# Mutating a nanobody against a Thioalkalivibrio DUF4333 protein

The target was a DUF4333 domain-containing protein from Thioalkalivibrio, possibly a single domain of it.

Target sequence: MKTKMMLATAGIGLLLTGCSGGPSTGDVEQALQAATDQMAQEMAQMGMPAEDVSFDVHSRNCAEVDGGRAYDCTIEATLSDGRGNTEEIADEIRMVEGSNGWRVTR

Starting nanobody, numbered sequentially along the chain: EVQLVESGGGLVQAGGSLRLSCVASGIELSYGVTAWYRQPPGNERDWVATIYYSNINYADSVKGRFTVSRDNAKNTLYLQMNSLEPEDTATYYCWDLDNAIWGQGTLVTVSS

All structures and outcomes here are computed predictions, not experimental measurements.

## Round 1: Y52->M/D98->N

The starting nanobody served as the reference. Its Y52, in CDR2, packed against target M39 and V53, while D98 in CDR3 grazed target R106. The double mutant was predicted to bind more weakly, and its placement was uncertain. Methionine may fill this greasy site less well than a rigid ring, though D98->N also removed a charge.

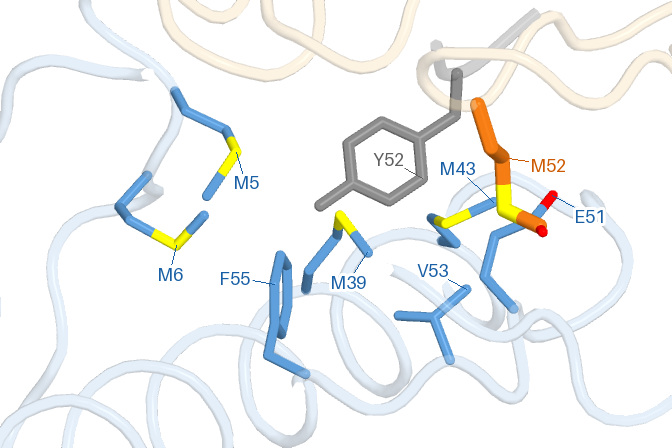
Y52->M overlaid on the reference pose near target M39, V53 and F55, with the old side chain gray, the new one orange and target residues blue. Throughout, dashed lines are the polar contacts of just the one model drawn; the description keeps to bonds found in a majority of the models.

## Round 2: E28->Y/V33->F/Y52->F

In CDR1, E28 brushed target K2 and V33 rested on the target's helical M39 and M43; Y52 touched M39 and V53. Together, the mutations were predicted to diminish binding.

The pose shifted. F33 kept both methionines, F52 met target T36, V53, F55 and L79, and Y28 made a backbone hydrogen bond to target R106. Binder T50 lost target M48, however. The bulk of F33 may have nudged the nanobody out of place.

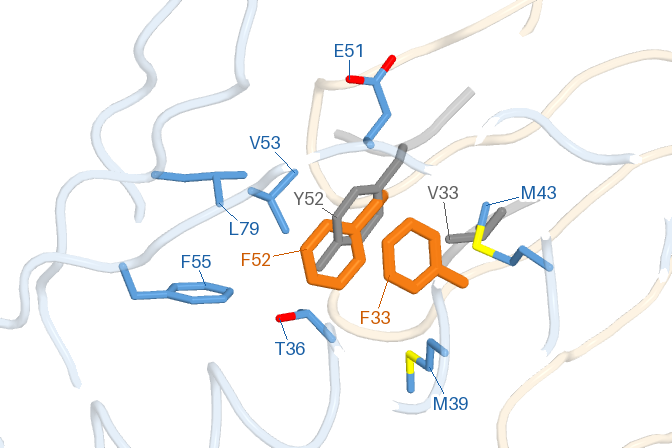
Y52->F and V33->F among target T36, M39, M43, V53, F55 and L79.

## Round 3: Y52->A/N55->D

This pair changed Y52, beside target M39, and N55, which hydrogen-bonded to target D81. Predicted binding was far weaker, with no reliable pose. Alanine probably left a hollow where the ring had been, and aspartate would have faced another negative charge.

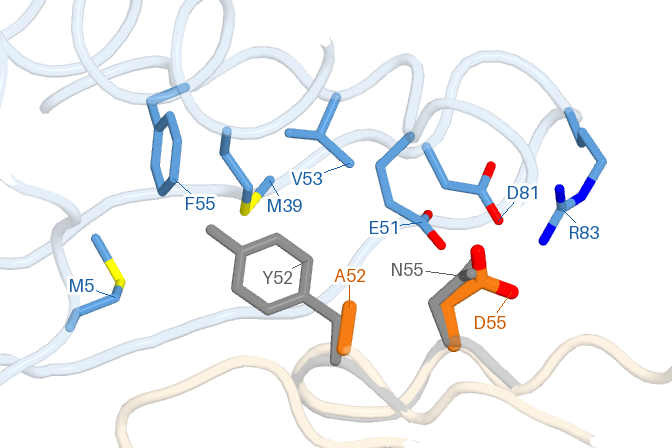
N55->D and Y52->A overlaid on the reference pose near target M39, V53 and D81.

## Round 4: Y53->I/S54->D

Binder Y53 lay across target strand residues L79, E87 and I89 and hydrogen-bonded to D91. Its neighbor S54 bonded to target E87 through both backbone and side chain. Replacing them was predicted to diminish binding sharply.

No dependable complex emerged. Isoleucine lacks tyrosine's reach and hydroxyl, and D54 would likely repel target E87.

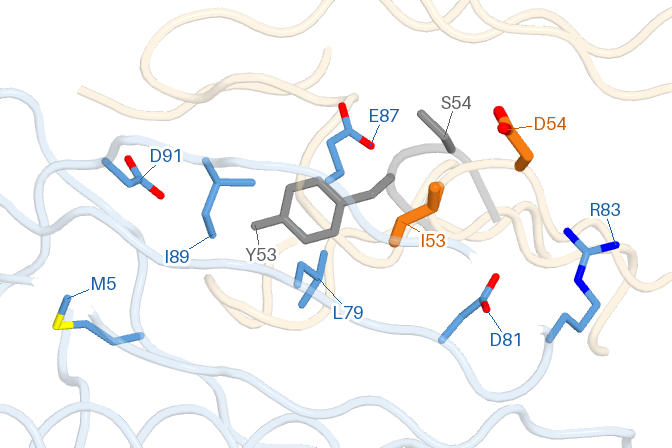
Y53->I and S54->D beside target L79, E87, I89 and D91.

## Round 5: Y52->R/Y53->Q

Both CDR2 tyrosines changed, one from the target's M39 patch and the other from its L79 and I89 patch. This variant was predicted to bind much more weakly and could not be placed with confidence. Flexible polar side chains are probably poor covers for such hydrophobic surfaces.

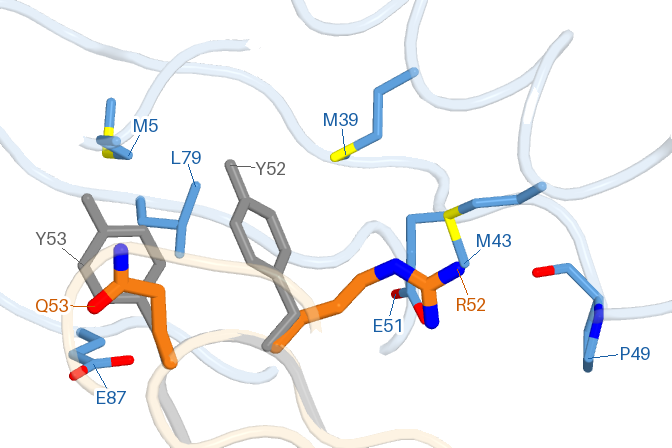
Y53->Q and Y52->R overlaid on the reference pose near target M39, L79 and E87.

## Round 6: Y31->K/S54->G

Y31 in CDR1 leaned on target D91, and S54 held target E87. The prediction was for much weaker binding, without a trustworthy pose. Lysine might have been expected to suit a nearby aspartate, but any benefit was outweighed, perhaps because glycine loosened CDR2.

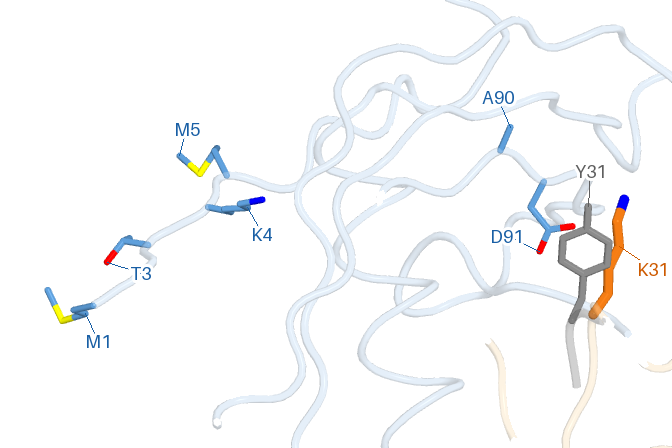
Y31->K with target D91, A90 and residues of the target's N-terminus.

## Round 7: Y31->H/V33->G/Y52->L

These binder residues touched target D91, the M39 and M43 pair, and M39 and V53, respectively. Mutating all three was predicted to diminish binding greatly, and the pose was unresolved. Losing the valine side chain and the Y52 ring together plausibly left target M39 poorly covered.

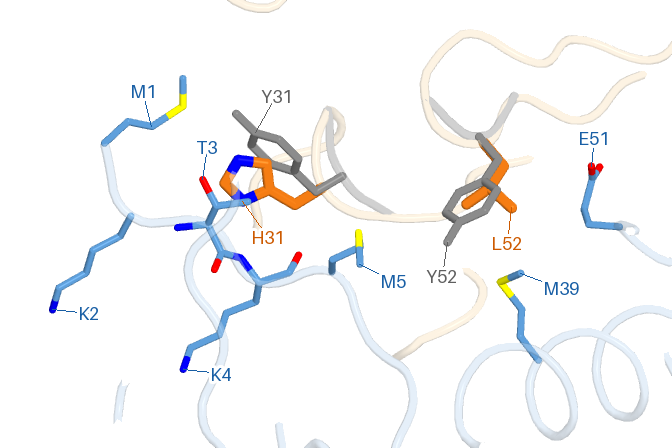
Y31->H and Y52->L overlaid on the reference pose near target M39, E51 and the N-terminus.

## Round 8: Y31->I/V33->R

Y31, against target D91, changed alongside V33, against the helical methionines. The resulting nanobody was predicted to bind more weakly.

R33 kept those methionines and added a salt bridge to target E51, while I31 only skimmed target D91 and R106. Meanwhile, binder T50 lost target M48 and Y52 lost target M39. The new ion pair apparently did not repay the disrupted packing.

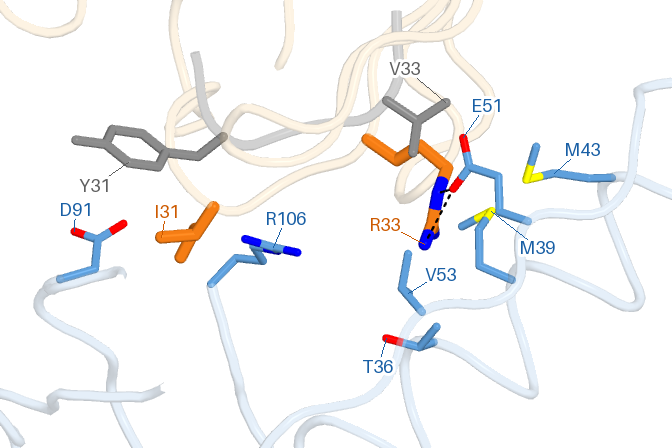
Y31->I and V33->R with target M39, M43, E51, D91 and R106.

## Round 9: I56->T/A100->K

Neither I56 in CDR2 nor A100 in CDR3 had a steady contact with the target. These mutations were predicted to boost binding, and the variant became the reference.

K100 formed a salt bridge with E42 on the target helix, and T56 lightly touched target R83. Binder V33 gained target M48, while L97 lost target M39. The salt bridge is the likeliest explanation, since it added an interaction from an unused position, although it was not tested alone.

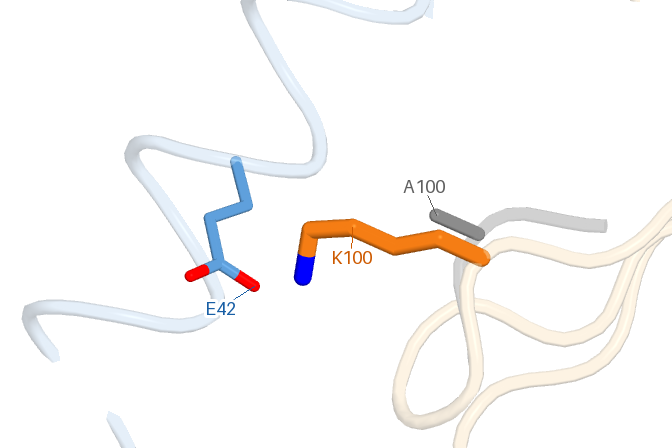
A100->K beside target E42.

## Round 10: Y53->V/N57->R

In the new reference, Y53 packed against target F55, L79, I89 and D91, keeping its hydrogen bond to D91. Binder N57 hydrogen-bonded to target E51. With both replaced, the nanobody was predicted to bind far more weakly.

It adopted a different pose, where R57 formed salt bridges with target E51, D81 and E87, but V53 merely grazed target E92. Charge pairing seemingly could not substitute for the tyrosine's fit.

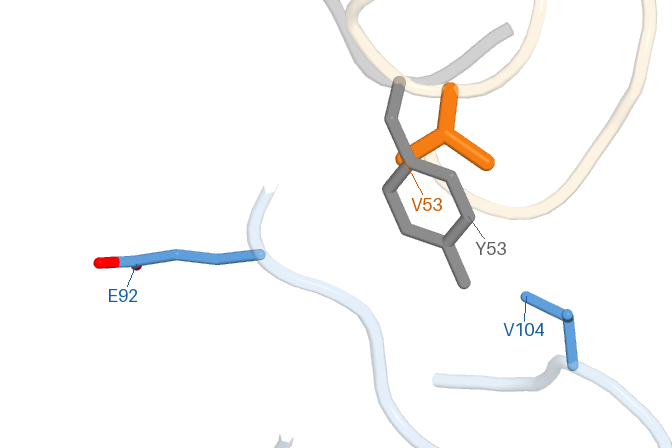
Y53->V near target E92 and V104, with the reference binder overlaid on the new pose.

## Round 11: Y31->D/Y53->V

Both tyrosines contacted target D91, with Y31 also making a backbone hydrogen bond to target R106 and Y53 covering the hydrophobic strand surface. The pair was predicted to diminish binding severely.

Neither replacement held a steady contact, and binder S54 lost its backbone bond to target E87. Valine was probably too short to span the site, and D31 may have been repelled by target D91.

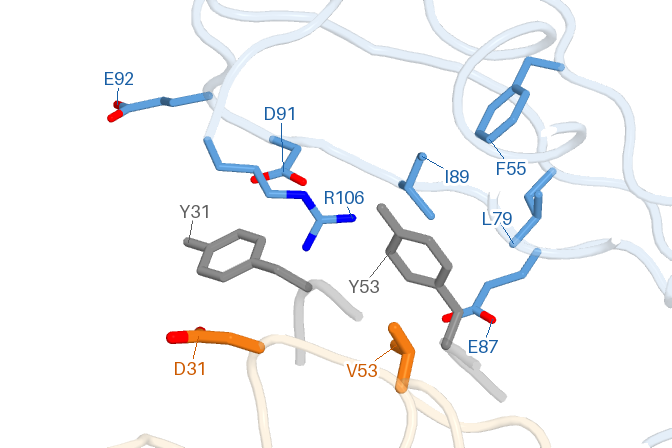
Y53->V and Y31->D with target F55, L79, I89, D91 and R106.

## Round 12: Y52->D/N55->M/W95->I

Y52 rested on target M39, N55 lightly touched target E51, D81 and R83, and W95 in CDR3 packed against target M46. Weaker binding was predicted for this combination.

I95 retained M46, and M55 spread over target L79, S80, D81, N85 and T86. D52 only brushed target V53, and binder V33 and T50 lost target M48 as Y37 and L97 picked it up. Placing a charge at hydrophobic position 52 was a plausible cost.

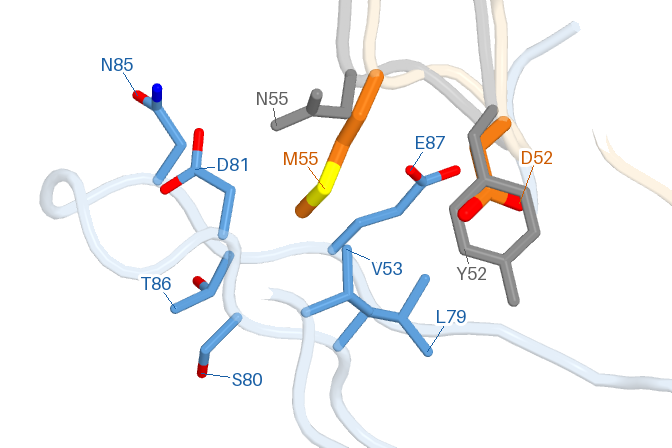
N55->M and Y52->D near target V53, L79, D81, N85 and T86.

## Round 13: G32->L/Y53->L

G32 in CDR1 made only glancing contact with target R106, whereas Y53 covered target F55, L79, I89 and D91. The double leucine variant was predicted to bind much more weakly and had no convincing pose. Hydrophobicity alone may be insufficient at 53, though adding bulk at 32 could also have distorted CDR1.

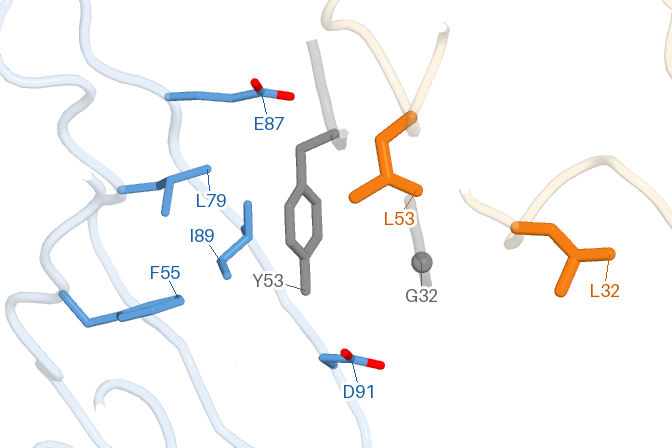
Y53->L and G32->L with target F55, L79, E87, I89 and D91.

## Round 14: Y31->N/N55->V/N57->D

Y31 touched target D91 and R106, N55 skimmed the target's loops, and N57 hydrogen-bonded to target E51. Predicted binding was essentially unchanged, so the reference stayed.

N31 hydrogen-bonded to target D91, V55 made only faint contacts, and D57 sat near the like charge of target E51. Binder A35 and Y52 gained packing on target M48 and V53, respectively. Gains and losses may have canceled.

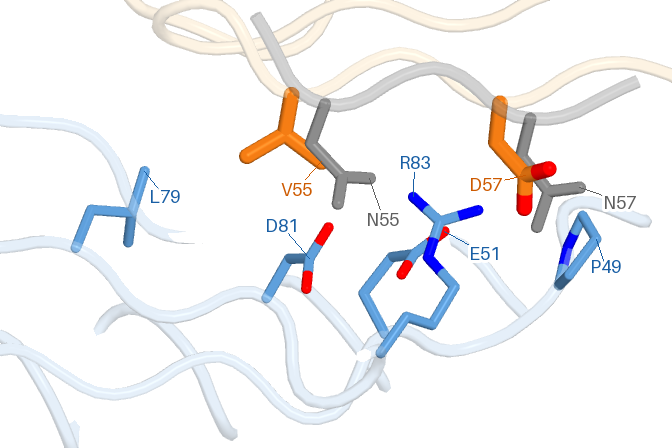
N55->V and N57->D among target E51, L79, D81 and R83.

## Round 15: S30->G/Y52->F

S30 in CDR1 had no steady target contact, and Y52 packed against target M39. This variant was predicted to bind more tightly and took over as the reference.

G30 still made no steady contact, but F52 reached target M39, V53 and L79. Binder A35 and Y37 gained packing on target M48, and N55 hydrogen-bonded to target R83. Dropping the hydroxyl probably let the ring settle into its hydrophobic surroundings, though glycine may have helped indirectly. Round 2 also contained F52, which suggests that its companion mutations caused that loss.

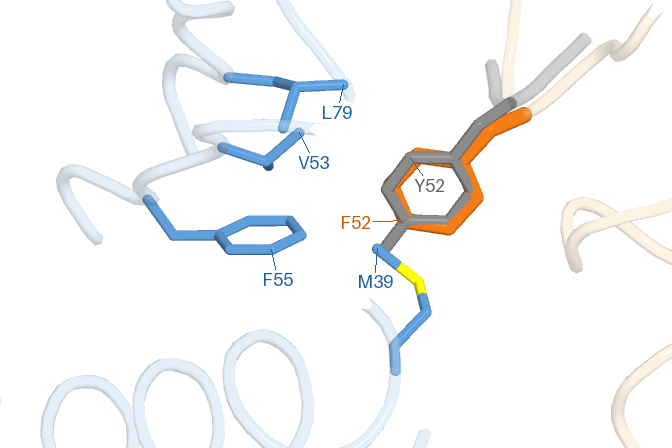
Y52->F with target M39, V53, F55 and L79.

## Round 16: Y31->N/S54->K/N57->D

Y31 packed against target D91, S54 hydrogen-bonded to target E87, and N57 bonded to target E51 while touching R83. The trio was predicted to boost binding and was carried forward.

N31 hydrogen-bonded to target D91. K54 kept the backbone bond to target E87 and packed along it, while D57 formed a salt bridge with target R83 despite remaining near E51. Binder F52 lost target V53.

Better charge matching is a reasonable inference. N31 and D57 had brought no net gain in round 14, so K54, retaining N55 or the updated reference may have made the difference.

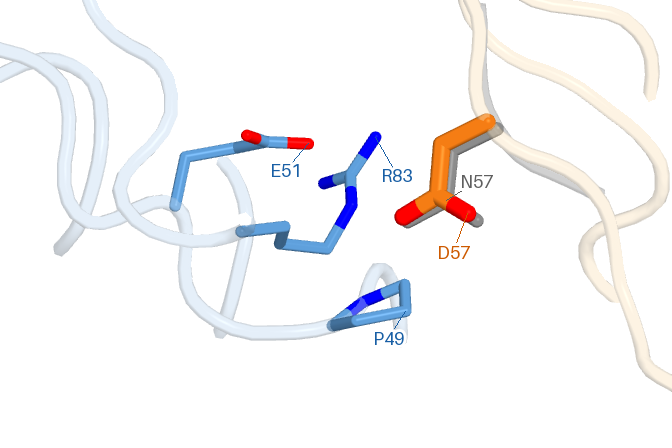
N57->D near target P49, E51 and R83.

## Round 17: A35->I/D57->W

A35 in CDR1 packed against target M48, and D57 paired with target R83. The mutations were predicted to diminish binding substantially.

The pose moved, with I35 meeting target M43 and W57 lying on target M48, E51, V53 and R83. The salt bridge disappeared, binder V33 lost target M48, and N55 traded its bonds to target D81 and the E87 backbone contact for a different bond to E87. The larger side chains probably crowded an already close fit.

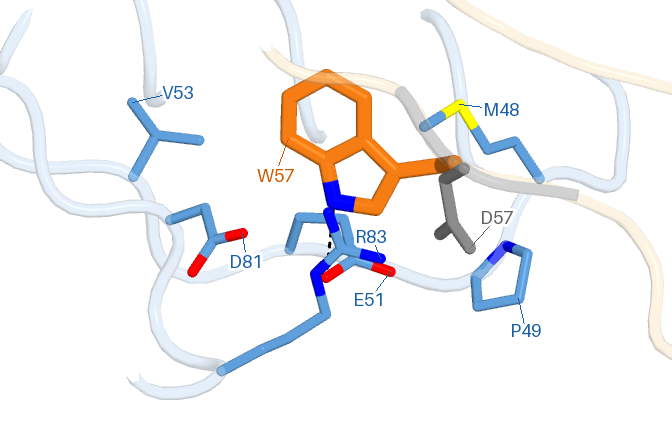
D57->W against target M48, E51, V53 and R83.

## Round 18: K54->S/N55->G

K54 and N55 both made backbone hydrogen bonds to target E87, and N55 also bonded to target D81. This variant was predicted to bind far more weakly, with no settled pose. Serine had been accommodated at 54 in earlier references, so suspicion falls mainly on G55, which would lose the D81 bond and add flexibility.

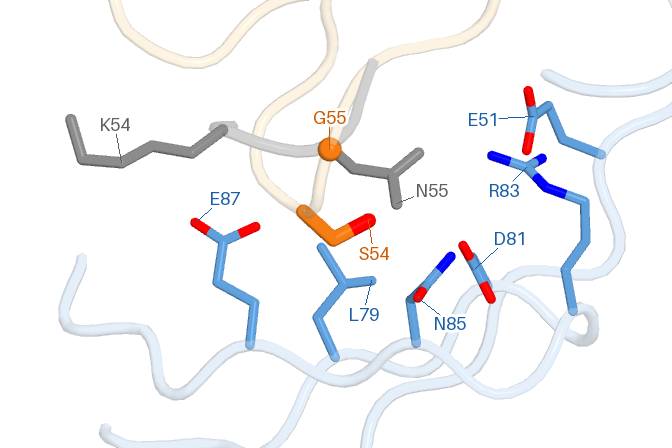
N55->G and K54->S overlaid on the reference pose near target D81, R83 and E87.

## The final design and what the target wants

The best design came from round 16 and carried S30->G/Y31->N/Y52->F/S54->K/I56->T/N57->D/A100->K. It was predicted to bind far more tightly than the starting nanobody, with a confidently modelled interface.

Final sequence: EVQLVESGGGLVQAGGSLRLSCVASGIELGNGVTAWYRQPPGNERDWVATIFYKNTDYADSVKGRFTVSRDNAKNTLYLQMNSLEPEDTATYYCWDLDNKIWGQGTLVTVSS

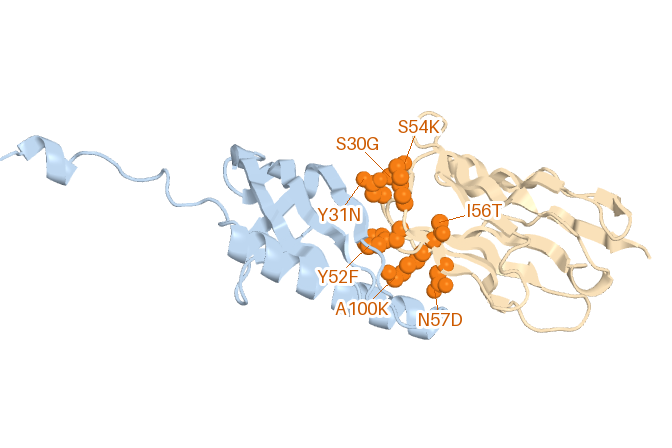
The final complex, with the target pale blue, the nanobody pale orange and side chains that differ from the start as orange spheres.

The predictions favor an aromatic pair in CDR2: phenylalanine at 52 against target M39, F55 and L79, and tyrosine at 53 spanning the target strands to D91. Every variant lacking Y53 or a ring at 52 was predicted to bind more weakly, although each also carried other mutations.

Around the target's M39, M43, M46 and M48, the models favor compact V33, A35 and T50, flanked by the binder's aromatic Y37, W47, W95 and W102. At the polar rim, they favor matched partners: binder N31 for target D91, K54 and N55 for E87 and D81, T56 and D57 for R83, and K100 for E42.

The changes to avoid, on these predictions, are extra bulk at 33 or 35, glycine at 33, 54 or 55, and acidic residues at 31, 54 or 55, where they face target carboxylates. New salt bridges looked useful only when the hydrophobic core stayed in place.